# Mutating an antibody Fv against Salmonella typhi TusC

Target, protein TusC: MKRIAFVFSTAPHGSASGREGLDALLATSALTEALGVFFISDGVFQLLPGQKPDAVLARDYIATFKLFDLYDIDQCWICAASLRERGLENVNFVVNATPLEPVALRRELGNYDVILRF

Starting Fv: VH: EVQLVQSGAEVKKPGESLKISCKGSGYTDTGYRIGWVRQMPGKGLEWMGIISLAISLIRYSPSFQGQVTISADKSITTAYLQWSSLKASDTAMYYCARVDSYQTSGALGLWGQGTLVTVSS VL: DIVMTQTPLSSPVTLGQPASISCRSSQSLGGEAFRYRLSWLQQRPGQPPRLLIYEGSKRFSGVPDRFSGSGAGTDFTLKISRVEAEDVGVYYCMQTYQRPRTFGGGTKVEIK

Computed backbone of the complex, before any changes:
């Protein structure tokens, strides 16, 4: 069984990449539990409440944490260094993601056979 | 108040089928997931699997894949655990529990009262 | 699978005295300092389990403050500061870091 990593590395504003990544994640999660979700670099902004989603992410980002619960998506990791660099260490996110330092994050990512980037 | 109410105790013979239920009440939406936990007599807890009622998404623990069937009827907020052919080793207490990833990082904050299943000749 | 090892298997205590239960995981259950994917359950005799502690150290609603959780990485502890008669039962740790979810083998707390 292939293990699939969904890596979000870009901010939600000005791009459909985050929405395309979310759609792929949800479709894949219906077929397999062998998946993980990673938020790194500017991707950490995907998890912020109150993002300006109207042009790109309107209904999808508001409902993200409900969809994660519905699709049993709780293997979620976020780069702790990326959070510190952006001053986001104490922000409540719309999805529960476990912060990992870069070394631990890279080790966790190494457990995956397929890496999809968004 | 949100509750999980399970069907009553069952006494069965090997080879018989059985379907037990876990009904949620007090829910305001269908965003909850229901997990099943086995406790064999005098033993600890074992995770069996989970269902998302709203979309009927089912995931089994590897040890239970192919051993039981998890299902749901979301119109009555009910999850089911089912055997097509019971074995004596299926004798156990079976609990349902609500999984709540967002609030408690996947902890099991709400439990049914349990259904005792006894399988003996 | 993440193996959860609990010690002791049995903890007889005198009423009013503290109890301490250890749980060790075969790998880390979370990042530094917060949101450990570790919970503690209590099962009183004849009752279903109930949640005491989540995220390693957070008390669930309605749980008395004599229960506390601590620990980091792979080593976690549940403490009962003053054991009461209603605290008799079996205590389980559970991890939700990696699938499948796994439980410790349980620690029986009983009054001597």
């Amino acid at each position: 069984m292939k293990r699939i990593a969904f890596v979000f590395s870009t901010a939600p504003h000005g791009s459909a990449s985050g929405r395309e990544g979310l759609d792929a994640l949800l479709a894949t999660s219906a077929l397999t539990e062998a998946l993980g979700v990673f938020f790194i670099s500017d991707g950490v902004f995907q998890l912020l409440p109150g993002q300006k989603p109207d042009a790109v992410l309107a209904r999808d980002y508001i409902a993200t944490f409900k969809l994660f619960d519905l699709y049993d998506i709780d293997q979620c990791w976020i780069c702790a260094a990326s959070l510190r660099e952006r001053g986001l260490e104490n922000v409540n996110f719309v999805v529960n993601a476990t912060p990992l330092e870069p070394v631990a994050l890279r080790r966790e990512l190494g457990n995956y056979d397929v890496i999809l980037r968004f | 108040e949100v509750q999980l109410v399970q069907s009553g105790a069952e006494v069965k013979k090997p080879g018989e089928s059985l379907k037990i239920s876990c009904k949620g009440s007090g829910y305001t939406d269908t965003g909850y997931r229901i997990g099943w936990v086995r406790q064999m007599p005098g033993k600890g807890l074992e995770w069996m699997g989970i269902i998302s009622l709203a979309i009927s998404l089912i995931r089994y623990s590897p040890s239970f894949q192919g051993q039981v069937t998890i299902s749901a009827d979301k119109s009555i907020t009910t999850a089911y655990l089912q055997w097509s052919s019971l074995k004596a080793s299926d004798t156990a207490m079976y609990y349902c529990a609500r999984v709540d990833s967002y609030q408690t990082s996947g902890a099991l904050g709400l439990w049914g009262q349990g259904t005792l299943v006894t399988v003996s000749s | 699978d993440i193996v959860m090892t609990q010690t002791p298997l049995s903890s007889p205590v005198t009423l009013g005295q503290p109890a301490s239960i250890s749980c060790r995981s075969s790998q880390s259950l979370g990042g530094e300092a917060f949101r450990y994917r570790l919970s503690w359950l209590q099962q009183r005799p004849g009752q279903p389990p109930r949640l005491l502690i989540y995220e390693g150290s957070k008390r669930f609603s309605g749980v008395p403050d004599r229960f506390s959780g601590s620990g980091a990485g792979t080593d976690f502890t549940l403490k009962i500061s003053r054991v009461e008669a209603e605290d008799v039962g079996v205590y389980y740790c559970m991890q939700t870091y990696q699938r499948p979810r796994t439980f410790g083998g349980g620690t029986k707390v009983e009054i001597k």

Residues are numbered sequentially along each chain, without an antibody numbering scheme. All structures and binding outcomes here were computed, and none was measured.

The site on TusC mixed acidic residues (Glu33, Asp69, Asp72, Asp74) with hydrophobic ones (Leu70, Tyr71, Trp77) and took in the stretch around Asn96. Heavy Arg33 and Arg59 and light Arg99 and Arg101 formed salt bridges to the aspartates. Each design was made from the best one so far, called the reference, and compared with it.

## The aromatic contacts at target Tyr71 and Trp77

The first design carried heavy L57N in CDR-H2, where the leucine had rested against target Ala30 and Tyr71. Against the reference, it was predicted to lose heavily on binding. No reliable pose emerged, so the asparagine's contacts were unknown. A smaller, polar side chain may have given up packing that this version of the interface needed.

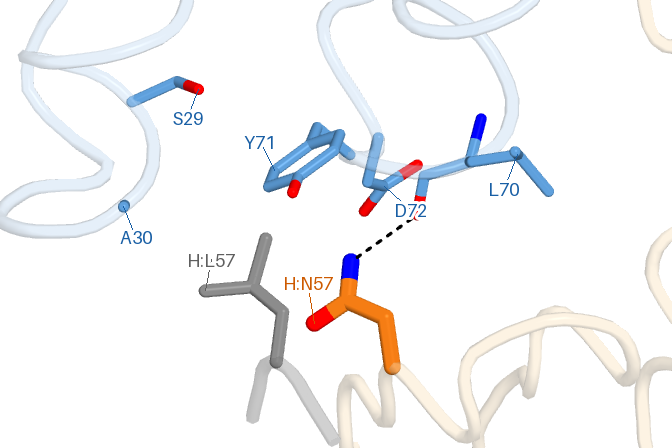
Heavy L57N near target Ala30, Leu70 and Tyr71, with the old side chain gray, the new one orange and target residues blue. In every panel, a dashed line is a polar contact in that particular model; the discussion ignores those that don't recur across predictions.

Light Y97R replaced a CDR-L3 tyrosine that packed against and hydrogen-bonded to target Trp77, while its backbone bonded to target Gln75. The mutation was expected to leave the Fv binding less tightly. The complex could not be modelled with confidence, but a flexible, charged arginine was plausibly a poor substitute for a ring lying against tryptophan.

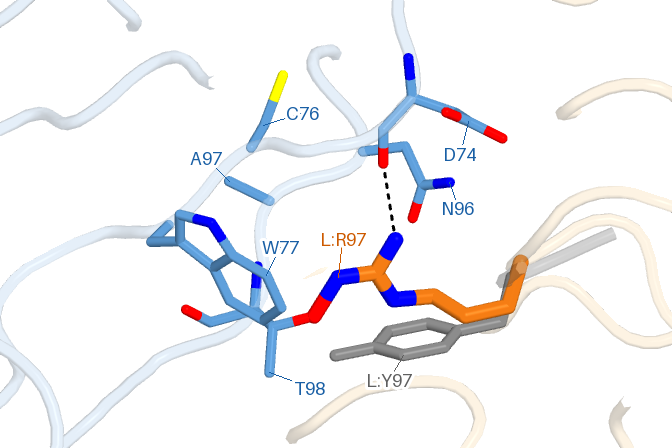
Light Y97R near target Asp74, Trp77 and Asn96, with the old binder laid onto the new pose.

## CDR-H3 and target Asn96

Heavy Y102R and T104Q came together. Heavy Tyr102 had leaned on target Phe65, while heavy Thr104 had no lasting contact. The variant's predicted affinity stayed about level with the reference, and neither mutation was kept. The arginine found no steady partner, but the glutamine's backbone bonded to target Asn96. Heavy Arg59 traded bonds to the backbone of target Ser29 and Thr32 for a salt bridge with target Glu33. Gains and losses may have cancelled.

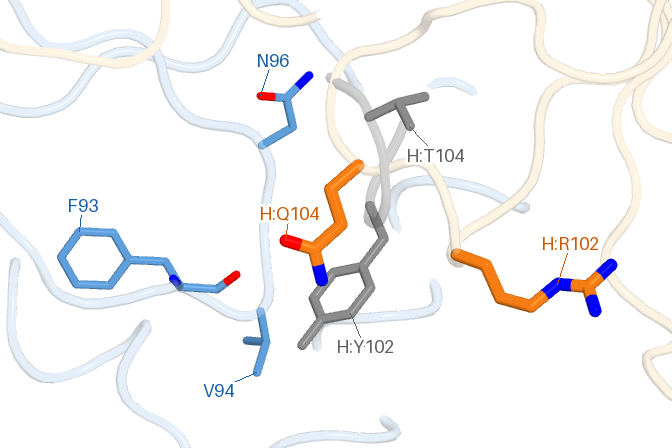
Heavy Y102R and T104Q near target Phe93, Val94 and Asn96, with the old binder laid onto the new pose.

Heavy G106N added a side chain where glycine had made no stable contact. This design was computed to bind more strongly and became the reference. The asparagine only grazed target Asp74 and Asn96, while heavy Arg59 and light Arg99 stopped packing against target Asp72. A small amide may have suited these polar neighbours or limited the loop's flexibility, though the contacts alone did not explain the gain.

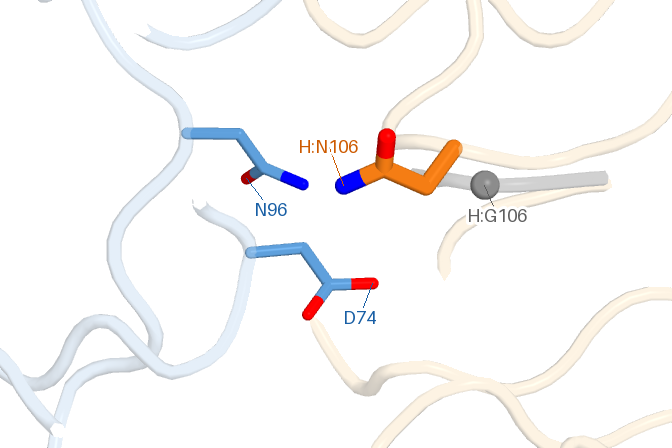
Heavy G106N beside target Asp74 and Asn96.

Next door, heavy S105L replaced a serine that brushed target Asn96. Against the reference, it lost on predicted binding. The leucine packed against that asparagine, and new hydrogen bonds joined the heavy Tyr102 backbone to target Asn96 and heavy Asn106 to target Asp74. A bulky hydrophobic group may have been ill suited to this polar spot, and the added contacts were no guide to the outcome.

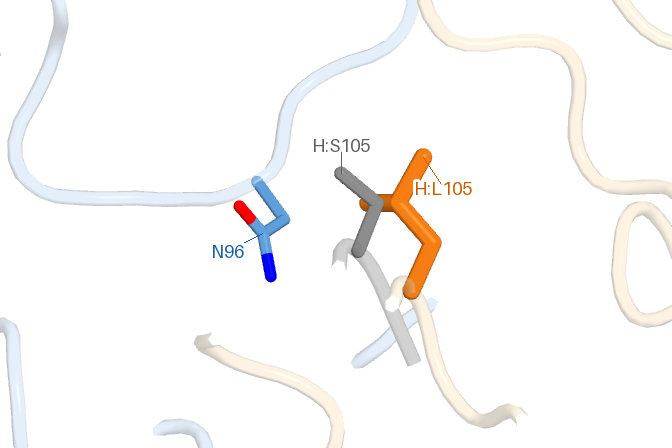
Heavy S105L beside target Asn96.

## The light chain along target Pro99 and the acidic patch

Light F34G and R99K were paired. In CDR-L1, Phe34 had packed against target Glu89 and Pro99. In CDR-L3, Arg99 had formed salt bridges with target Glu33, Asp72 and Asp74 and bonded to the Asp72 backbone. The pair was predicted to leave the Fv binding about as tightly, and was not kept. The glycine scarcely reached the target, and the lysine retained the bonds to target Asp72 but not the other bridges. New packing of heavy Tyr102 against target Asp69 and Val95 may have compensated.

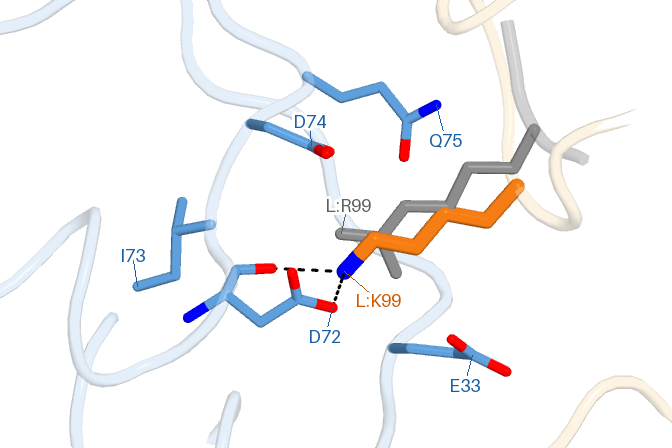
Light R99K near target Glu33, Asp72 and Asp74.

Light G31L altered a CDR-L1 glycine in faint contact with target Leu100. The variant's computed affinity sank below the reference. The leucine lay against target Pro99, Leu100 and Glu101, and heavy Tyr102 gained bonds to the target backbone, so the contacts did not account for the loss. Perhaps the loop needed glycine's backbone freedom.

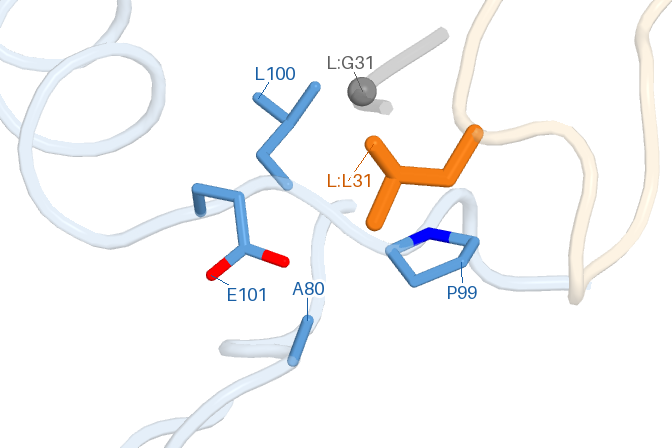
Light G31L near target Pro99, Leu100 and Glu101.

## The heavy chain around target Leu70 and Asp72

Heavy A54G removed a methyl group from a CDR-H2 residue that just reached target Leu70. This design was predicted to bind more strongly, so A54G joined G106N in the reference. The glycine's contact remained marginal, while light Arg37 gained a bond to the backbone of target Cys76. Any benefit may have come from how the loop settled, since little changed locally.

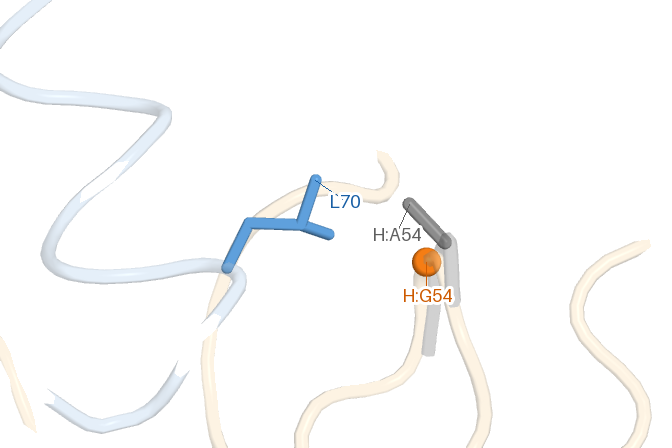
Heavy A54G beside target Leu70.

Heavy R59N replaced a CDR-H2 arginine that bridged to target Asp72, packed against target Glu33 and bonded to the backbone of target Ser29. Against the reference, it lost on predicted binding by a wide margin. There was no trustworthy pose to inspect. Short, neutral asparagine probably lacked both the reach and the charge to serve this acidic surface.

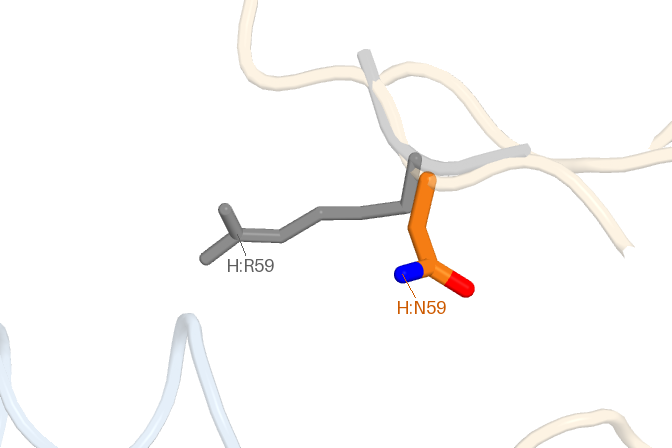
Heavy R59N with the old binder laid onto the new pose and no target residue close enough to be drawn.

In CDR-H1, heavy G31Y put a ring where glycine had skimmed target Lys66, Asp69 and Leu70. The mutation was expected to leave the Fv binding less tightly. The tyrosine packed against target Lys66 and Leu70, with a backbone-to-backbone bond to the latter. Meanwhile, light Ala33 and Arg35 lost their packing against target Pro99 and Phe93, respectively. Making room for the ring may have disturbed the light chain's fit.

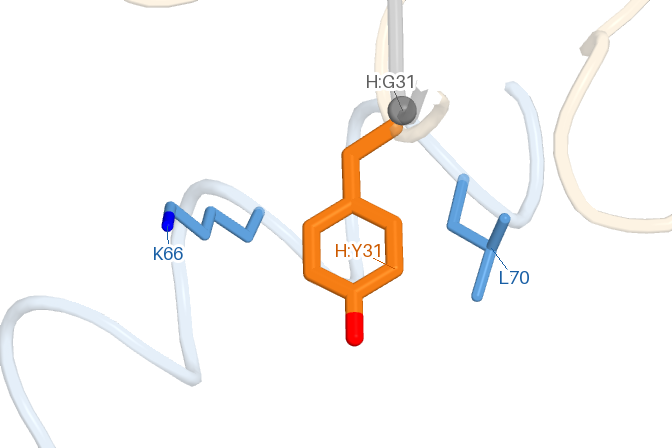
Heavy G31Y beside target Lys66 and Leu70.

## CDR-H2 at target Tyr71, and CDR-L1

Heavy L57N returned, now with light L29H. Heavy Leu57 had rested on target Tyr71, while light Leu29 had no steady contact. The variant's predicted affinity rose far above the reference, and both mutations were carried forward.

The pose shifted. Heavy Asn57 hydrogen-bonded to the backbone of target Leu70 and Tyr71, and the backbone of light His29 bonded to target Asn111. Light Ala33 and Phe34 stopped packing against target Pro99, while heavy Ile50 and Asn106 settled against target Asp72 and Asp74, respectively.

L57N alone had fared badly in the starting Fv, so the amide's value probably depended on a pose that offered it backbone partners. L29H was never tried alone, and the reference had also acquired heavy G106N and A54G, so neither new mutation could take sole credit.

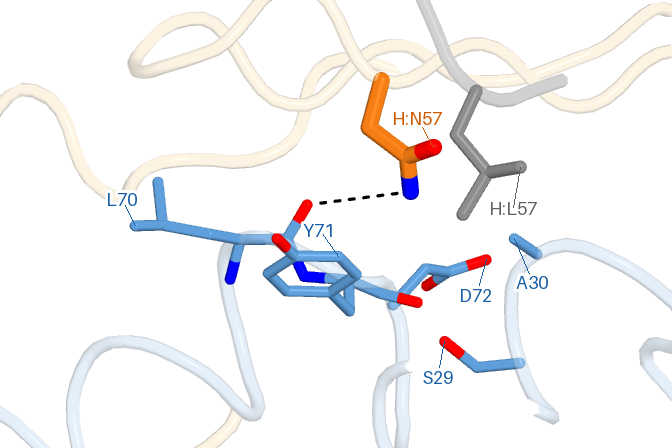
Heavy L57N near target Leu70, Tyr71 and Asp72.

Light G30A added a methyl group to a glycine that lightly touched target Arg107. This design was computed to bind about as strongly as the reference, which stayed unchanged. The alanine made only glancing contact with target Glu108 and Asn111, suggesting room for a methyl group but little use for it.

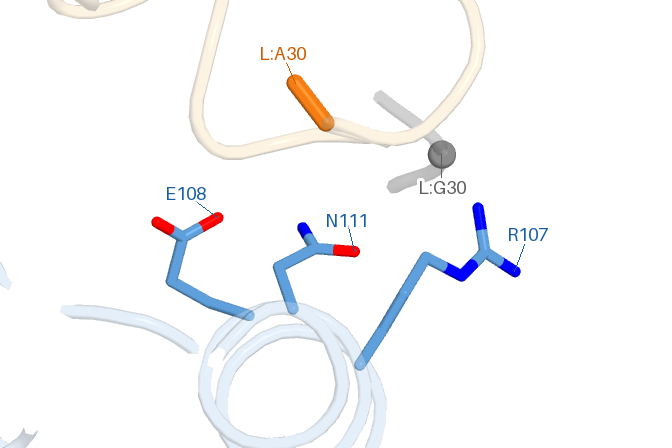
Light G30A near target Arg107, Glu108 and Asn111.

## The target's aspartates, Leu70 and Asn96

Light R101K changed a CDR-L3 arginine that formed salt bridges with target Asp72 and Asp74. The mutation was predicted to leave the Fv binding less tightly. The lysine bridged only to target Asp74, and heavy Asn57 lost its bonds to the target backbone. Charge alone was apparently insufficient, since arginine's broad guanidinium group can span neighbouring carboxylates more readily than lysine's amine.

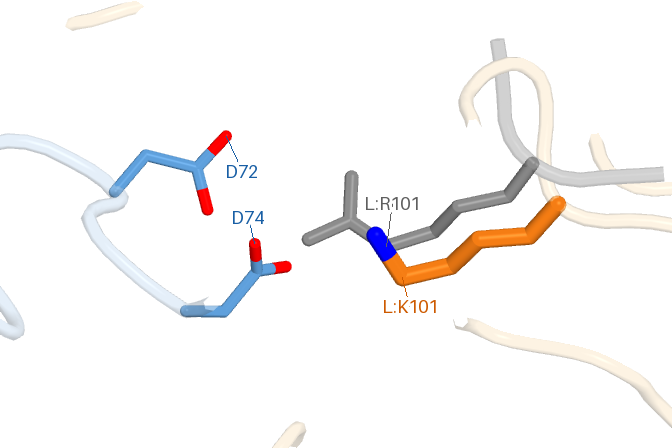
Light R101K beside target Asp72 and Asp74.

Heavy G54A, a reversion, was combined with heavy S105P. The glycine had grazed target Leu70, and the serine target Asn96. The variant's predicted affinity stayed roughly level with the reference, and the pair was not kept. Both new side chains packed against those same partners, and light Glu32 gained a salt bridge to target Arg107, while light Arg99 lost its bridge to target Glu33. Proline may have offset a cost of alanine, or glycine may have mattered less in the shifted pose.

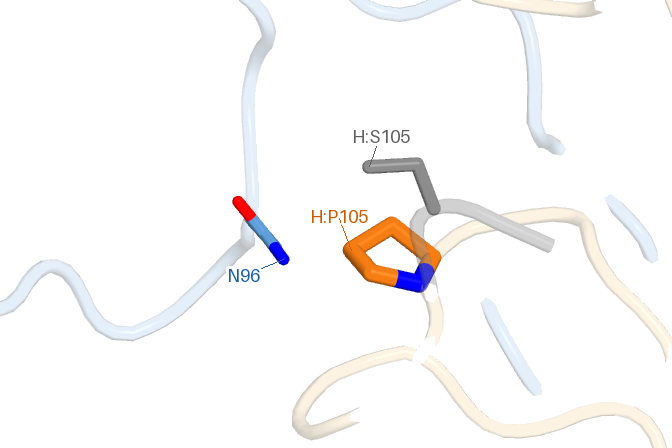
Heavy S105P beside target Asn96.

## The interface as a whole

The best design carried heavy A54G, L57N and G106N with light L29H. It was predicted to bind far more strongly than the starting Fv, and its interface was modelled with confidence.

Best design: VH: EVQLVQSGAEVKKPGESLKISCKGSGYTDTGYRIGWVRQMPGKGLEWMGIISLGISNIRYSPSFQGQVTISADKSITTAYLQWSSLKASDTAMYYCARVDSYQTSNALGLWGQGTLVTVSS VL: DIVMTQTPLSSPVTLGQPASISCRSSQSHGGEAFRYRLSWLQQRPGQPPRLLIYEGSKRFSGVPDRFSGSGAGTDFTLKISRVEAEDVGVYYCMQTYQRPRTFGGGTKVEIK

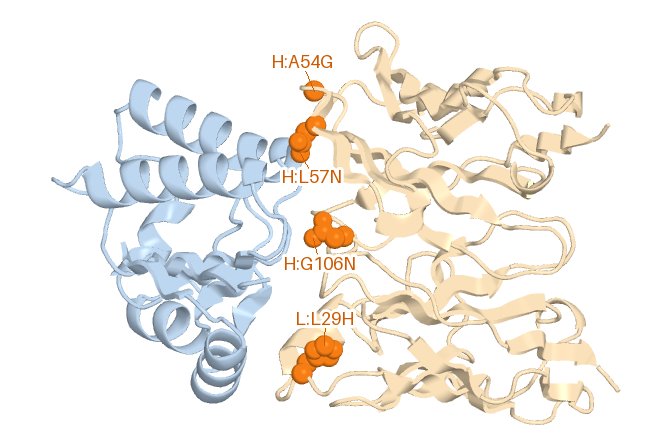
The whole final complex, with the target pale blue, the binder pale orange and side chains that differ from the start as orange spheres.

The predictions favored arginines facing TusC's acidic patch, at heavy 33 and 59 and light 99 and 101. The evidence was clearest at heavy 59 and light 101. Heavy 33 was never varied, and lysine at light 99 was tolerated in a paired mutation. Beside this charged core, tyrosine was preferred to arginine at light 97, against target Trp77.

Around the core, the predictions favored small or polar residues: asparagine at heavy 106 near target Asp74, and glycine at heavy 54, at least in the earlier pose. Asparagine at heavy 57, bonding to the target backbone, was favored only alongside light His29 in the later background.

They disfavored bulky replacements for the glycines at heavy 31 and light 31, and leucine at heavy 105, even though each added packing. Overall, the modelled TusC surface favored keeping the long, positive side chains at its acids and the ring at its tryptophan, with compact polar groups nearby.